# Changing a nanobody against an Actinoplanes DUF6292 protein

Target, a DUF6292 domain-containing protein from Actinoplanes (possibly a single domain of it): MTPWEYLRAVAEALEAAGVAVADWRADDDEGWIPFDRARPSAVTWDYDQAGLGWSAQTGWYLLLITSPGRRVSRPLPATATAEPSVVVAAVLDCR

Starting nanobody: QVQLQESGGGLVQAGGSLRLSCAASGTSFYIFFMGWYRQAPGKEREFVAAISTDGRTNYADSVKGRFTISRDNAKNTVYLQMNSLKPEDTAVYYCAVLALTIAGLEVETYWGQGTQVTVSS

In silico complex, binder last:
């Protein structure tokens, strides 16, 4: 499974669990799934922007950004090859 | 990394208008905010206006009602329409982009080279 296909699978699993996502992007080693702030979602944060980072080397993490210039990065308990359902559970538990 | 190309500055009489443009380009990035800062001689760089990816705008009090920020997402370009210009708007205007570079997942503010806006009375 390519990184592109893996990020897509995770984005689809997030939507199926009620987590609104806006997009998904990947290159060979990293990926990004921004949350969609315009729709109701099972997760929200008091931040201007939020999403999931993925690294083939270090796994999944939550990125939260306030406008302008403040950011928080929180590792998730999901490895770089974790099943999409494991990533979803980690996101829901991080609320 | 993200490169910024600014245009649209110049000399204008008080009460006049200018439109600034800034196009972002580069490899594998995601933009959170695009906006404008300005710096007059001897002063600190100050916030002017910003627009988020989802279209939410924010303005400094000194420009509300006179300046309008907008964007073209297909071109990764932000515009600043400056109307009713005053001599105190004279400054170098800098495009600023807060973006995530997918490689390394780094979030940084990228700055343009600046464009001079001069408003004569």
């Amino acid at each position: 499974m390519t990184p592109w296909e893996y990020l897509r699978a995770v984005a689809e699993a997030l939507e199926a669990a009620g987590v609104a996502v806006a997009d998904w992007r990947a290159d060979d080693d990293e990926g990004w799934i921004p949350f969609d702030r315009a729709r109701p979602s099972a997760v929200t944060w008091d931040y201007d922007q939020a999403g999931l980072g993925w690294s083939a080397q270090t796994g999944w993490y939550l990125l939260l950004i306030t406008s302008p210039g403040r950011r928080v990065s929180r590792p998730l308990p999901a490895t770089a090859t974790a099943e999409p359902s494991v990533v979803v559970a980690a996101v829901l538990d991080c609320r | 990394q993200v490169q910024l190309q600014e245009s649209g500055g110049g000399l204008v009489q008080a009460g006049g208008s200018l439109r600034l443009s800034c196009a972002a380009s580069g490899t594998s990035f995601y933009i959170f905010f695009m906006g404008w800062y300005r710096q007059a001689p001897g002063k600190e760089r100050e916030f002017v206006a910003a627009i988020s990816t989802d279209g939410r705008t924010n303005y400094a009090d000194s420009v509300k009602g006179r300046f309008t920020i907008s964007r073209d997402n297909a071109k990764n370009t932000v515009y600043l329409q400056m109307n009713s210009l005053k001599p105190e708007d004279t400054a170098v205007y800098y495009c600023a982009v807060l973006a995530l570079t997918i490689a390394g997942l780094e979030v940084e503010t990228y700055w343009g080279q600046g464009t001079q806006v001069t408003v004569s009375s």

The site spans target strands bearing W32, D48, Q49, I65 and R71, and loops bearing R25, A26 and R37. Target residues are called such below; all others are the nanobody's, numbered sequentially rather than by an antibody scheme. Each design is compared with the parent sequence, the best so far, and its changes are dropped unless it ranks higher. Structures and binding effects alike are computed, not measured, and may be mistaken.

## Y30->F and R56->G

What happens with Y30->F in CDR1 and R56->G in CDR2?

Prediction: The design ranks lower. Y30 lies against target R25, W32 and P34, while R56 forms a salt bridge and hydrogen bond with target D48. With the hydroxyl and the arginine side chain gone, no reliable complex emerges, and either change could be responsible.

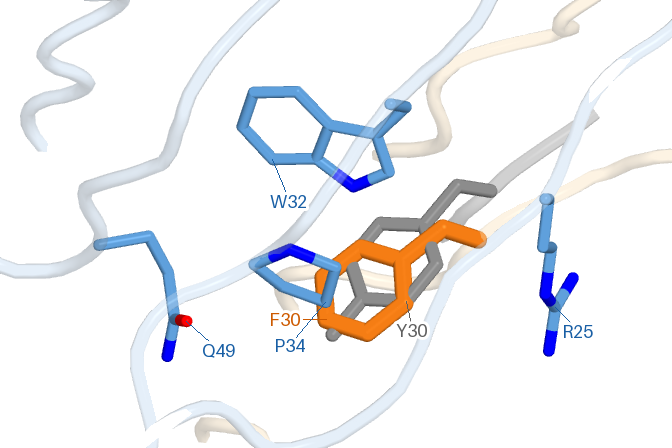
Y30->F beside target R25, W32 and P34, with the old side chain gray, the new one orange and target residues blue. The close-ups each come from a single predicted structure, whose polar contacts are dashed; some don't hold up in repeat predictions, and the text doesn't count them.

## F33->Q

How does F33->Q, a ring exchanged for an amide in CDR1, fare?

Prediction: It is a predicted loss. F33 rests against target D48, Q49 and S67, whereas the glutamine version cannot be placed with confidence. This patch, though polar, seems to prefer a broad ring.

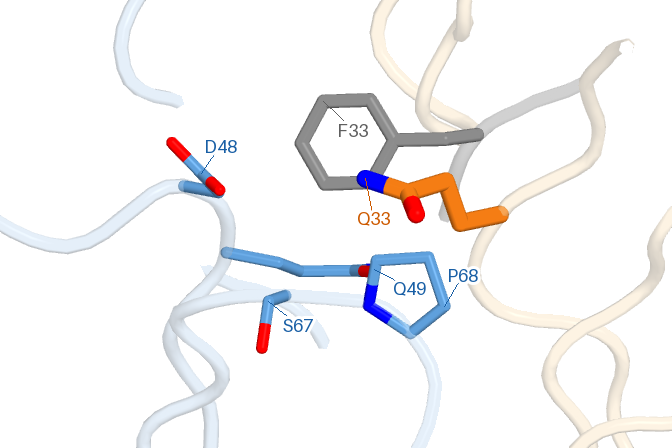
F33->Q near target D48, Q49 and S67.

## S28->N, L98->T and L105->M

What comes of S28->N in CDR1 with L98->T and L105->M in CDR3?

Prediction: The design ranks higher and becomes the parent sequence. Where S28 has no stable partner, N28 hydrogen-bonds to the backbone of target A26. L98 only grazes the target, and T98 makes no lasting contact. L105 meets target E30, G53 and Y61; the more flexible M105 lies along target E30, G31 and W32, its backbone hydrogen-bonding to target R71.

Elsewhere, I102 gains target R25 and A26, while F33 loses target Q49 and V107 loses target R71. The credit cannot be divided from this design alone.

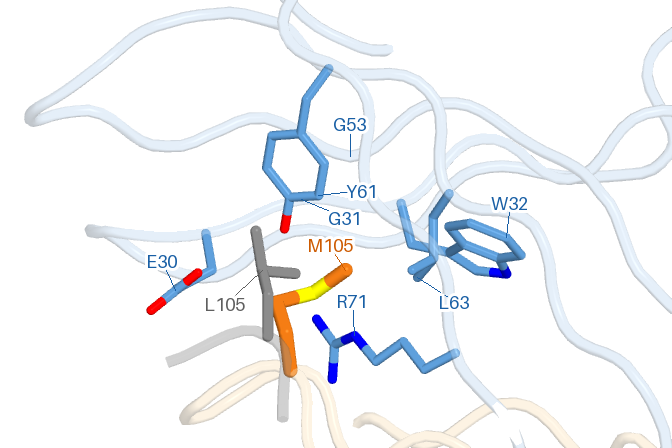
L105->M among target E30, G31, W32, Y61 and R71.

## F32->V

What does the smaller side chain of F32->V do in CDR1?

Prediction: It ranks lower. Valine still meets target Q49 and I65 but loses the ring's contact with target W32, and I102 leaves target D27. New contacts from L100 and V107 apparently fail to replace the aromatic packing.

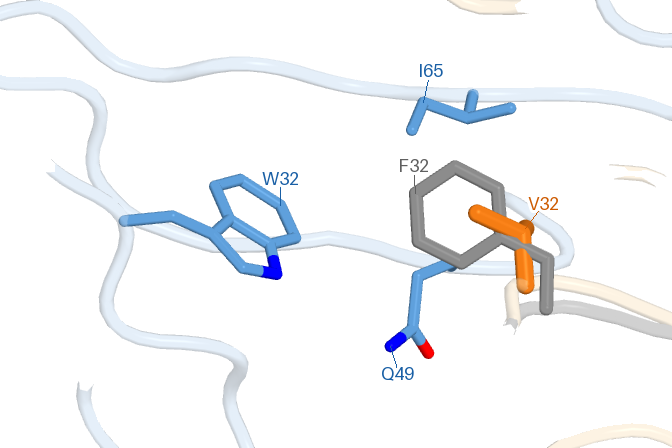
F32->V with target W32, Q49 and I65.

## F29->Y, F33->T and M105->V

How do F29->Y and F33->T in CDR1 combine with M105->V?

Prediction: The result is a large predicted loss, with no dependable binding geometry. F29 bonds to target R25 through its backbone, which tyrosine could also do. Suspicion therefore falls on the short, branched replacements for F33, against target D48, and M105, along target E30 to W32.

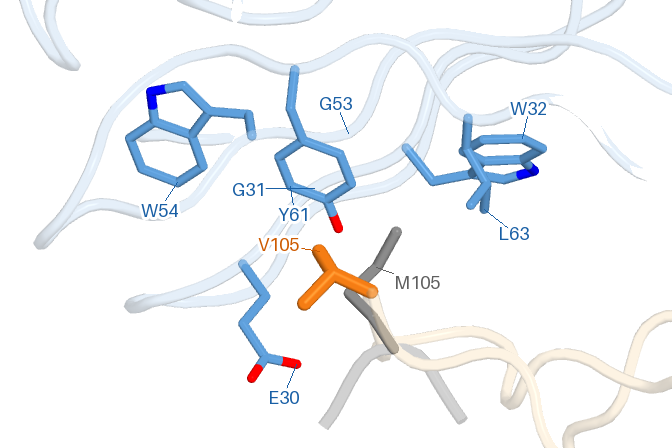
M105->V beside target E30, G31 and W32.

## N28->S, Y30->F and M105->L

What if N28->S and M105->L restore starting residues alongside Y30->F?

Prediction: The design ranks far lower, and its placement is uncertain. It removes the amide that bonds to target A26, the methionine beside target W32, and the hydroxyl of the ring on target W32 and P34. Y30->F again accompanies a loss, but is not isolated.

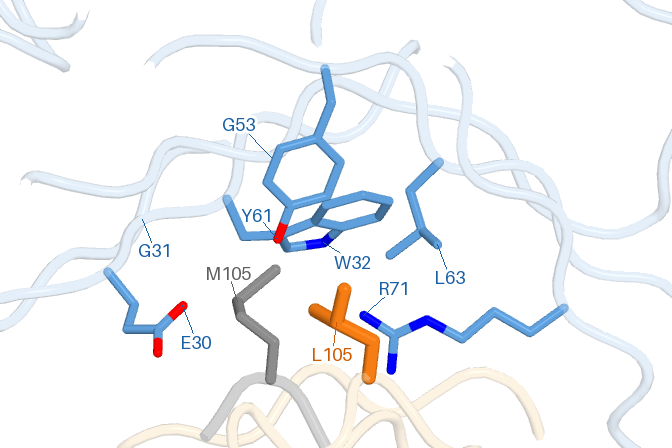
M105->L laid onto the parent's pose, near target E30, W32 and R71.

## Y30->R, F33->R and L100->F

Where do Y30->R and F33->R, with L100->F in CDR3, leave the design?

Prediction: It ranks much lower and finds no convincing fit. In the parent sequence, Y30 and L100 both touch target W32, which arginine may cover poorly and phenylalanine may crowd. R33 could in principle pair with target D48, but nothing shows that it does.

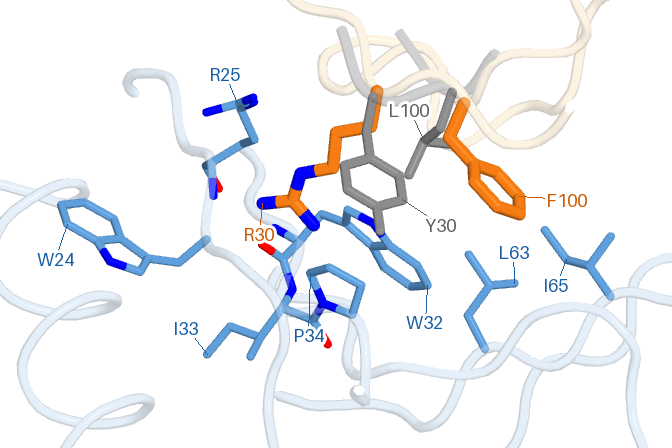
Y30->R and L100->F overlaid on the parent's pose, with target R25, W32, P34 and I65.

## F32->K and R56->K

What is the effect of the lysines in F32->K and R56->K?

Prediction: A large predicted loss follows, with the complex unresolved. R56 sits near the like-charged target R37, and lysine keeps that charge. F32->K seems costlier, since it puts a charge where a ring contacts target W32, Q49 and I65.

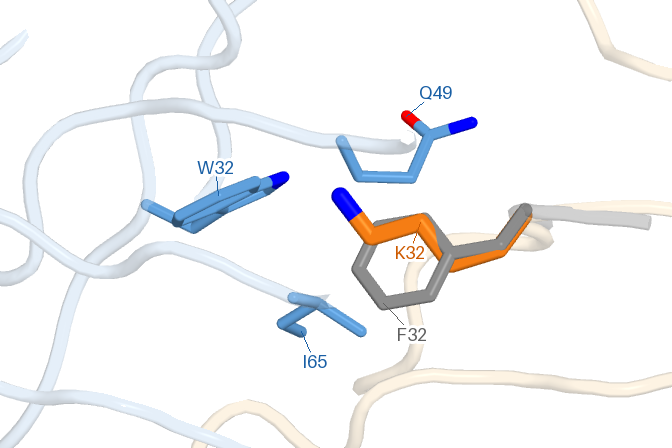
F32->K set on the parent's pose, beside target W32, Q49 and I65.

## N28->L, F33->N and G104->N

How does the nanobody respond to N28->L, F33->N and, in CDR3, G104->N?

Prediction: It ranks far lower, without a trustworthy pose. Leucine cannot make N28's hydrogen bond to target A26, and asparagine offers target D48 less surface than F33. G104 only brushes target E30, though its flexibility may matter to the loop.

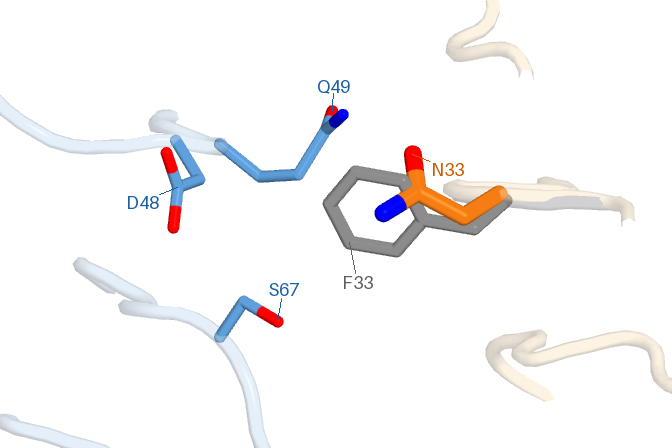
F33->N laid onto the parent's pose, near target D48, Q49 and S67.

## Y30->N, I102->Y and E106->D

What follows from Y30->N with I102->Y and E106->D in CDR3?

Prediction: The predicted loss is large, and the new contacts are uncertain. E106 hardly reaches target R71, so the likelier causes are removing Y30's ring from target W32 and P34, and enlarging I102, which nestles among target R25 to D27, E30 and W32.

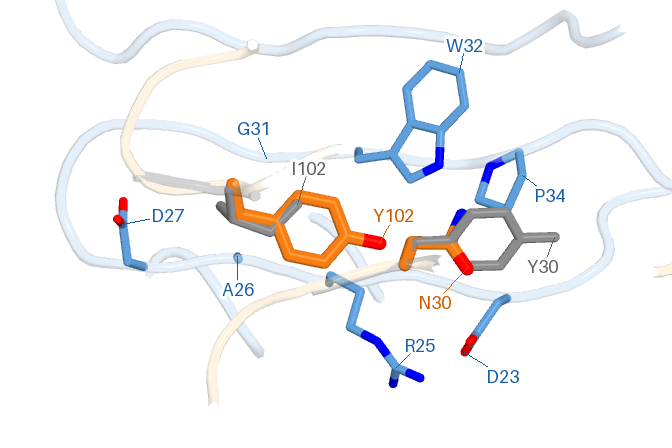
I102->Y and Y30->N overlaid on the parent's pose, with target R25, D27, W32 and P34.

## I102->H

What does I102->H do by itself?

Prediction: The design ranks far lower and has no settled position on the target. Isoleucine's branched hydrocarbon fits between target W32 and the target's R25 to D27 loop. A flat, polar imidazole probably matches neither the shape nor the chemistry there.

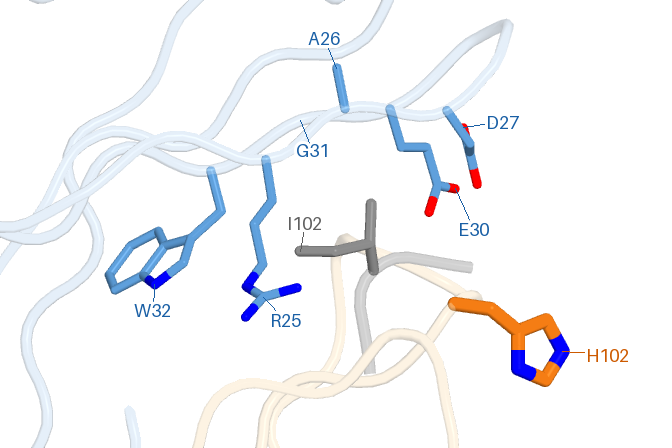
I102->H among target R25, A26, D27, E30 and W32.

## N28->D, F33->N and M105->E

How do N28->D, F33->N and M105->E fare together?

Prediction: They bring a large predicted loss and no credible complex. The ring against target D48 is gone, and acids replace the residues contacting target A26 and E30. Repulsion from target D27 and E30 is plausible, though not separable from the loss of the ring.

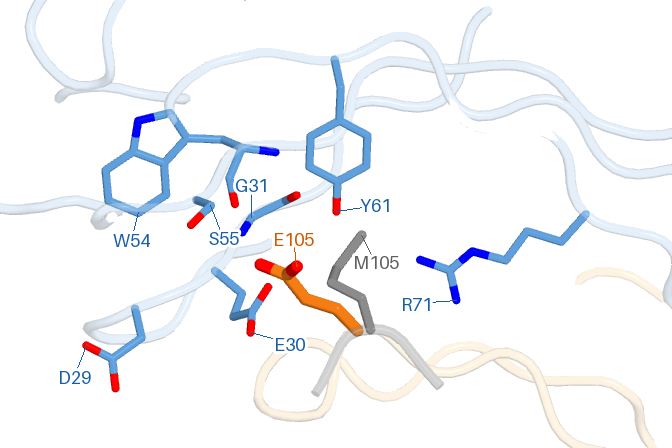
M105->E set on the parent's pose, near target D29, E30 and R71.

## N28->G and I102->F

What results from pairing N28->G with I102->F?

Prediction: The pair ranks far lower. Glycine loses the hydrogen bond to target A26. F102 keeps target R25 and W32 but gives up target A26, D27 and E30, while M105 leaves target G31. L100 and V107 add contacts elsewhere, yet the hold on the target loop appears to matter more.

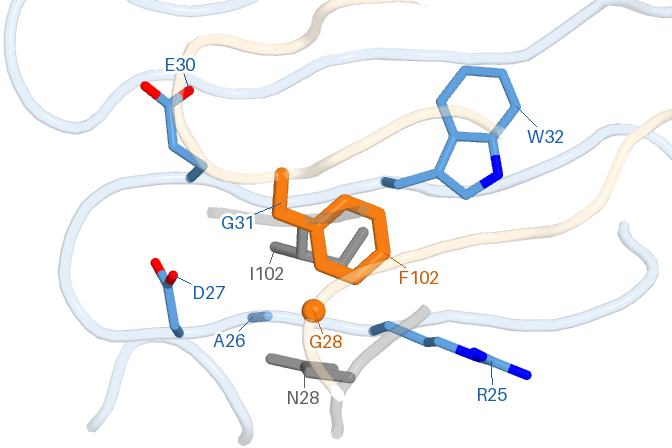
I102->F and N28->G beside target R25, A26, D27 and W32.

## M105->Y

How does the aromatic side chain of M105->Y compare?

Prediction: It gives a large predicted loss, and the nanobody cannot be reliably positioned. Methionine can bend along target E30, G31 and W32, where a rigid phenol ring is probably too wide.

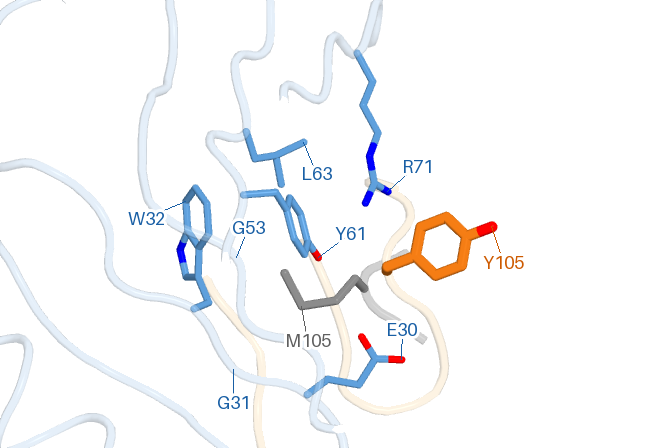
M105->Y laid onto the parent's pose, with target E30, G31, W32 and Y61.

## F33->W

What does the larger ring of F33->W do?

Prediction: It is a predicted gain and is carried forward. F33 simply rests on target D48, whereas W33 hydrogen-bonds to it. Indole combines an aromatic face with an NH donor, and the earlier loss with glutamine suggests that a donor alone is not enough.

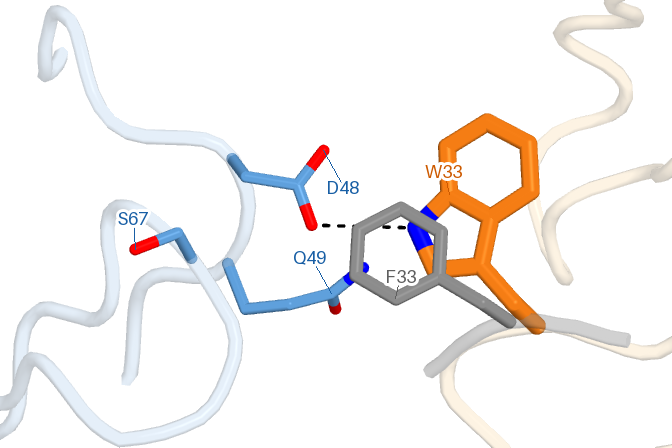
F33->W beside target D48, Q49 and S67.

## T53->N and E106->K

What happens with T53->N in CDR2 and the charge reversal E106->K?

Prediction: The design ranks higher, and both changes join the parent sequence. T53 has no consistent contact, but the longer N53 hydrogen-bonds to target Q49. Nearby, D54 gains a salt bridge with target R37, while R56 loses a hydrogen bond to the backbone of target D48. Position 106 only skims target R71 with either charge. The contacts point toward N53, although neither change is tested alone.

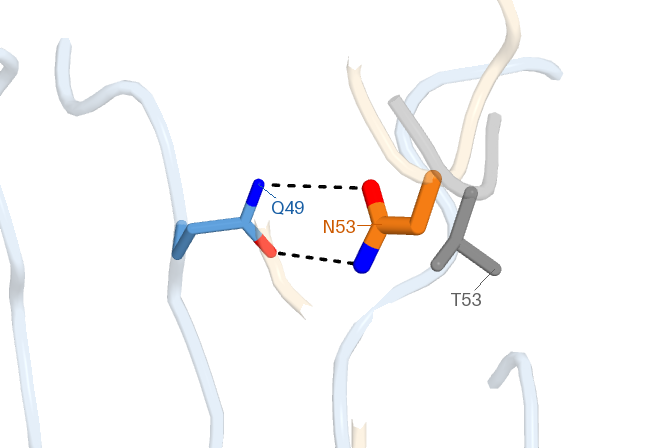
T53->N with target Q49.

## M105->L

How does M105->L fare on its own?

Prediction: It ranks lower, so methionine stays. Leucine keeps the contact with target E30 and the backbone bond to target R71, but trades target G31 and W32 for target G53. The unbranched methionine seems better able to reach the tryptophan.

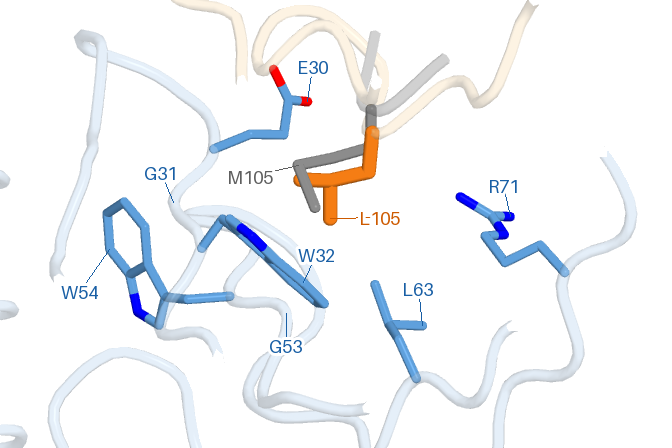
M105->L among target E30, G31, W32, G53 and R71.

## The final design

The best design overall: QVQLQESGGGLVQAGGSLRLSCAASGTNFYIFWMGWYRQAPGKEREFVAAISNDGRTNYADSVKGRFTISRDNAKNTVYLQMNSLKPEDTAVYYCAVTALTIAGMKVETYWGQGTQVTVSS

It carries S28->N, F33->W, T53->N, L98->T, L105->M and E106->K, ranks far higher than the start, and has a confidently predicted interface.

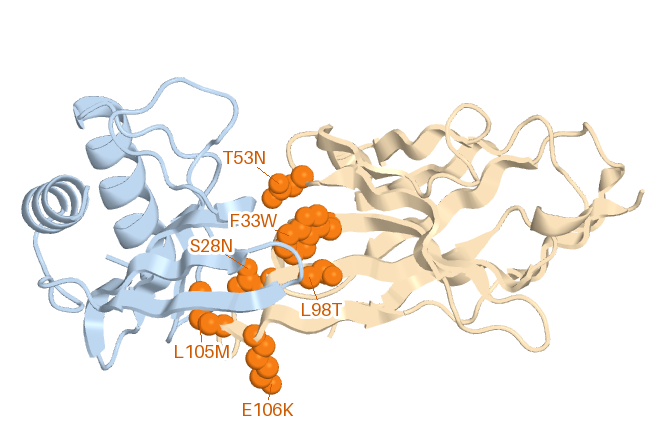
The whole final complex, with the target pale blue, the binder pale orange and side chains that differ from the start as orange spheres.

## What this target wants

The predictions favor surrounding target W32 with rings at Y30 and F32 and nonpolar chains at L100, I102 and M105. Single changes support phenylalanine at 32, isoleucine at 102 and methionine at 105. Around this core they favor polar partners: W33 for target D48 and, on evidence from combined changes, N28 for target A26 and N53 for target Q49. D54 and R56 supply modelled salt bridges to target R37 and D48.

They argue against rings at 102 or 105, shorter branched chains at 105, and giving up the aromatics at 32 or 33. Y30 is probably best kept too, since every design that alters it ranks lower, though always alongside other changes.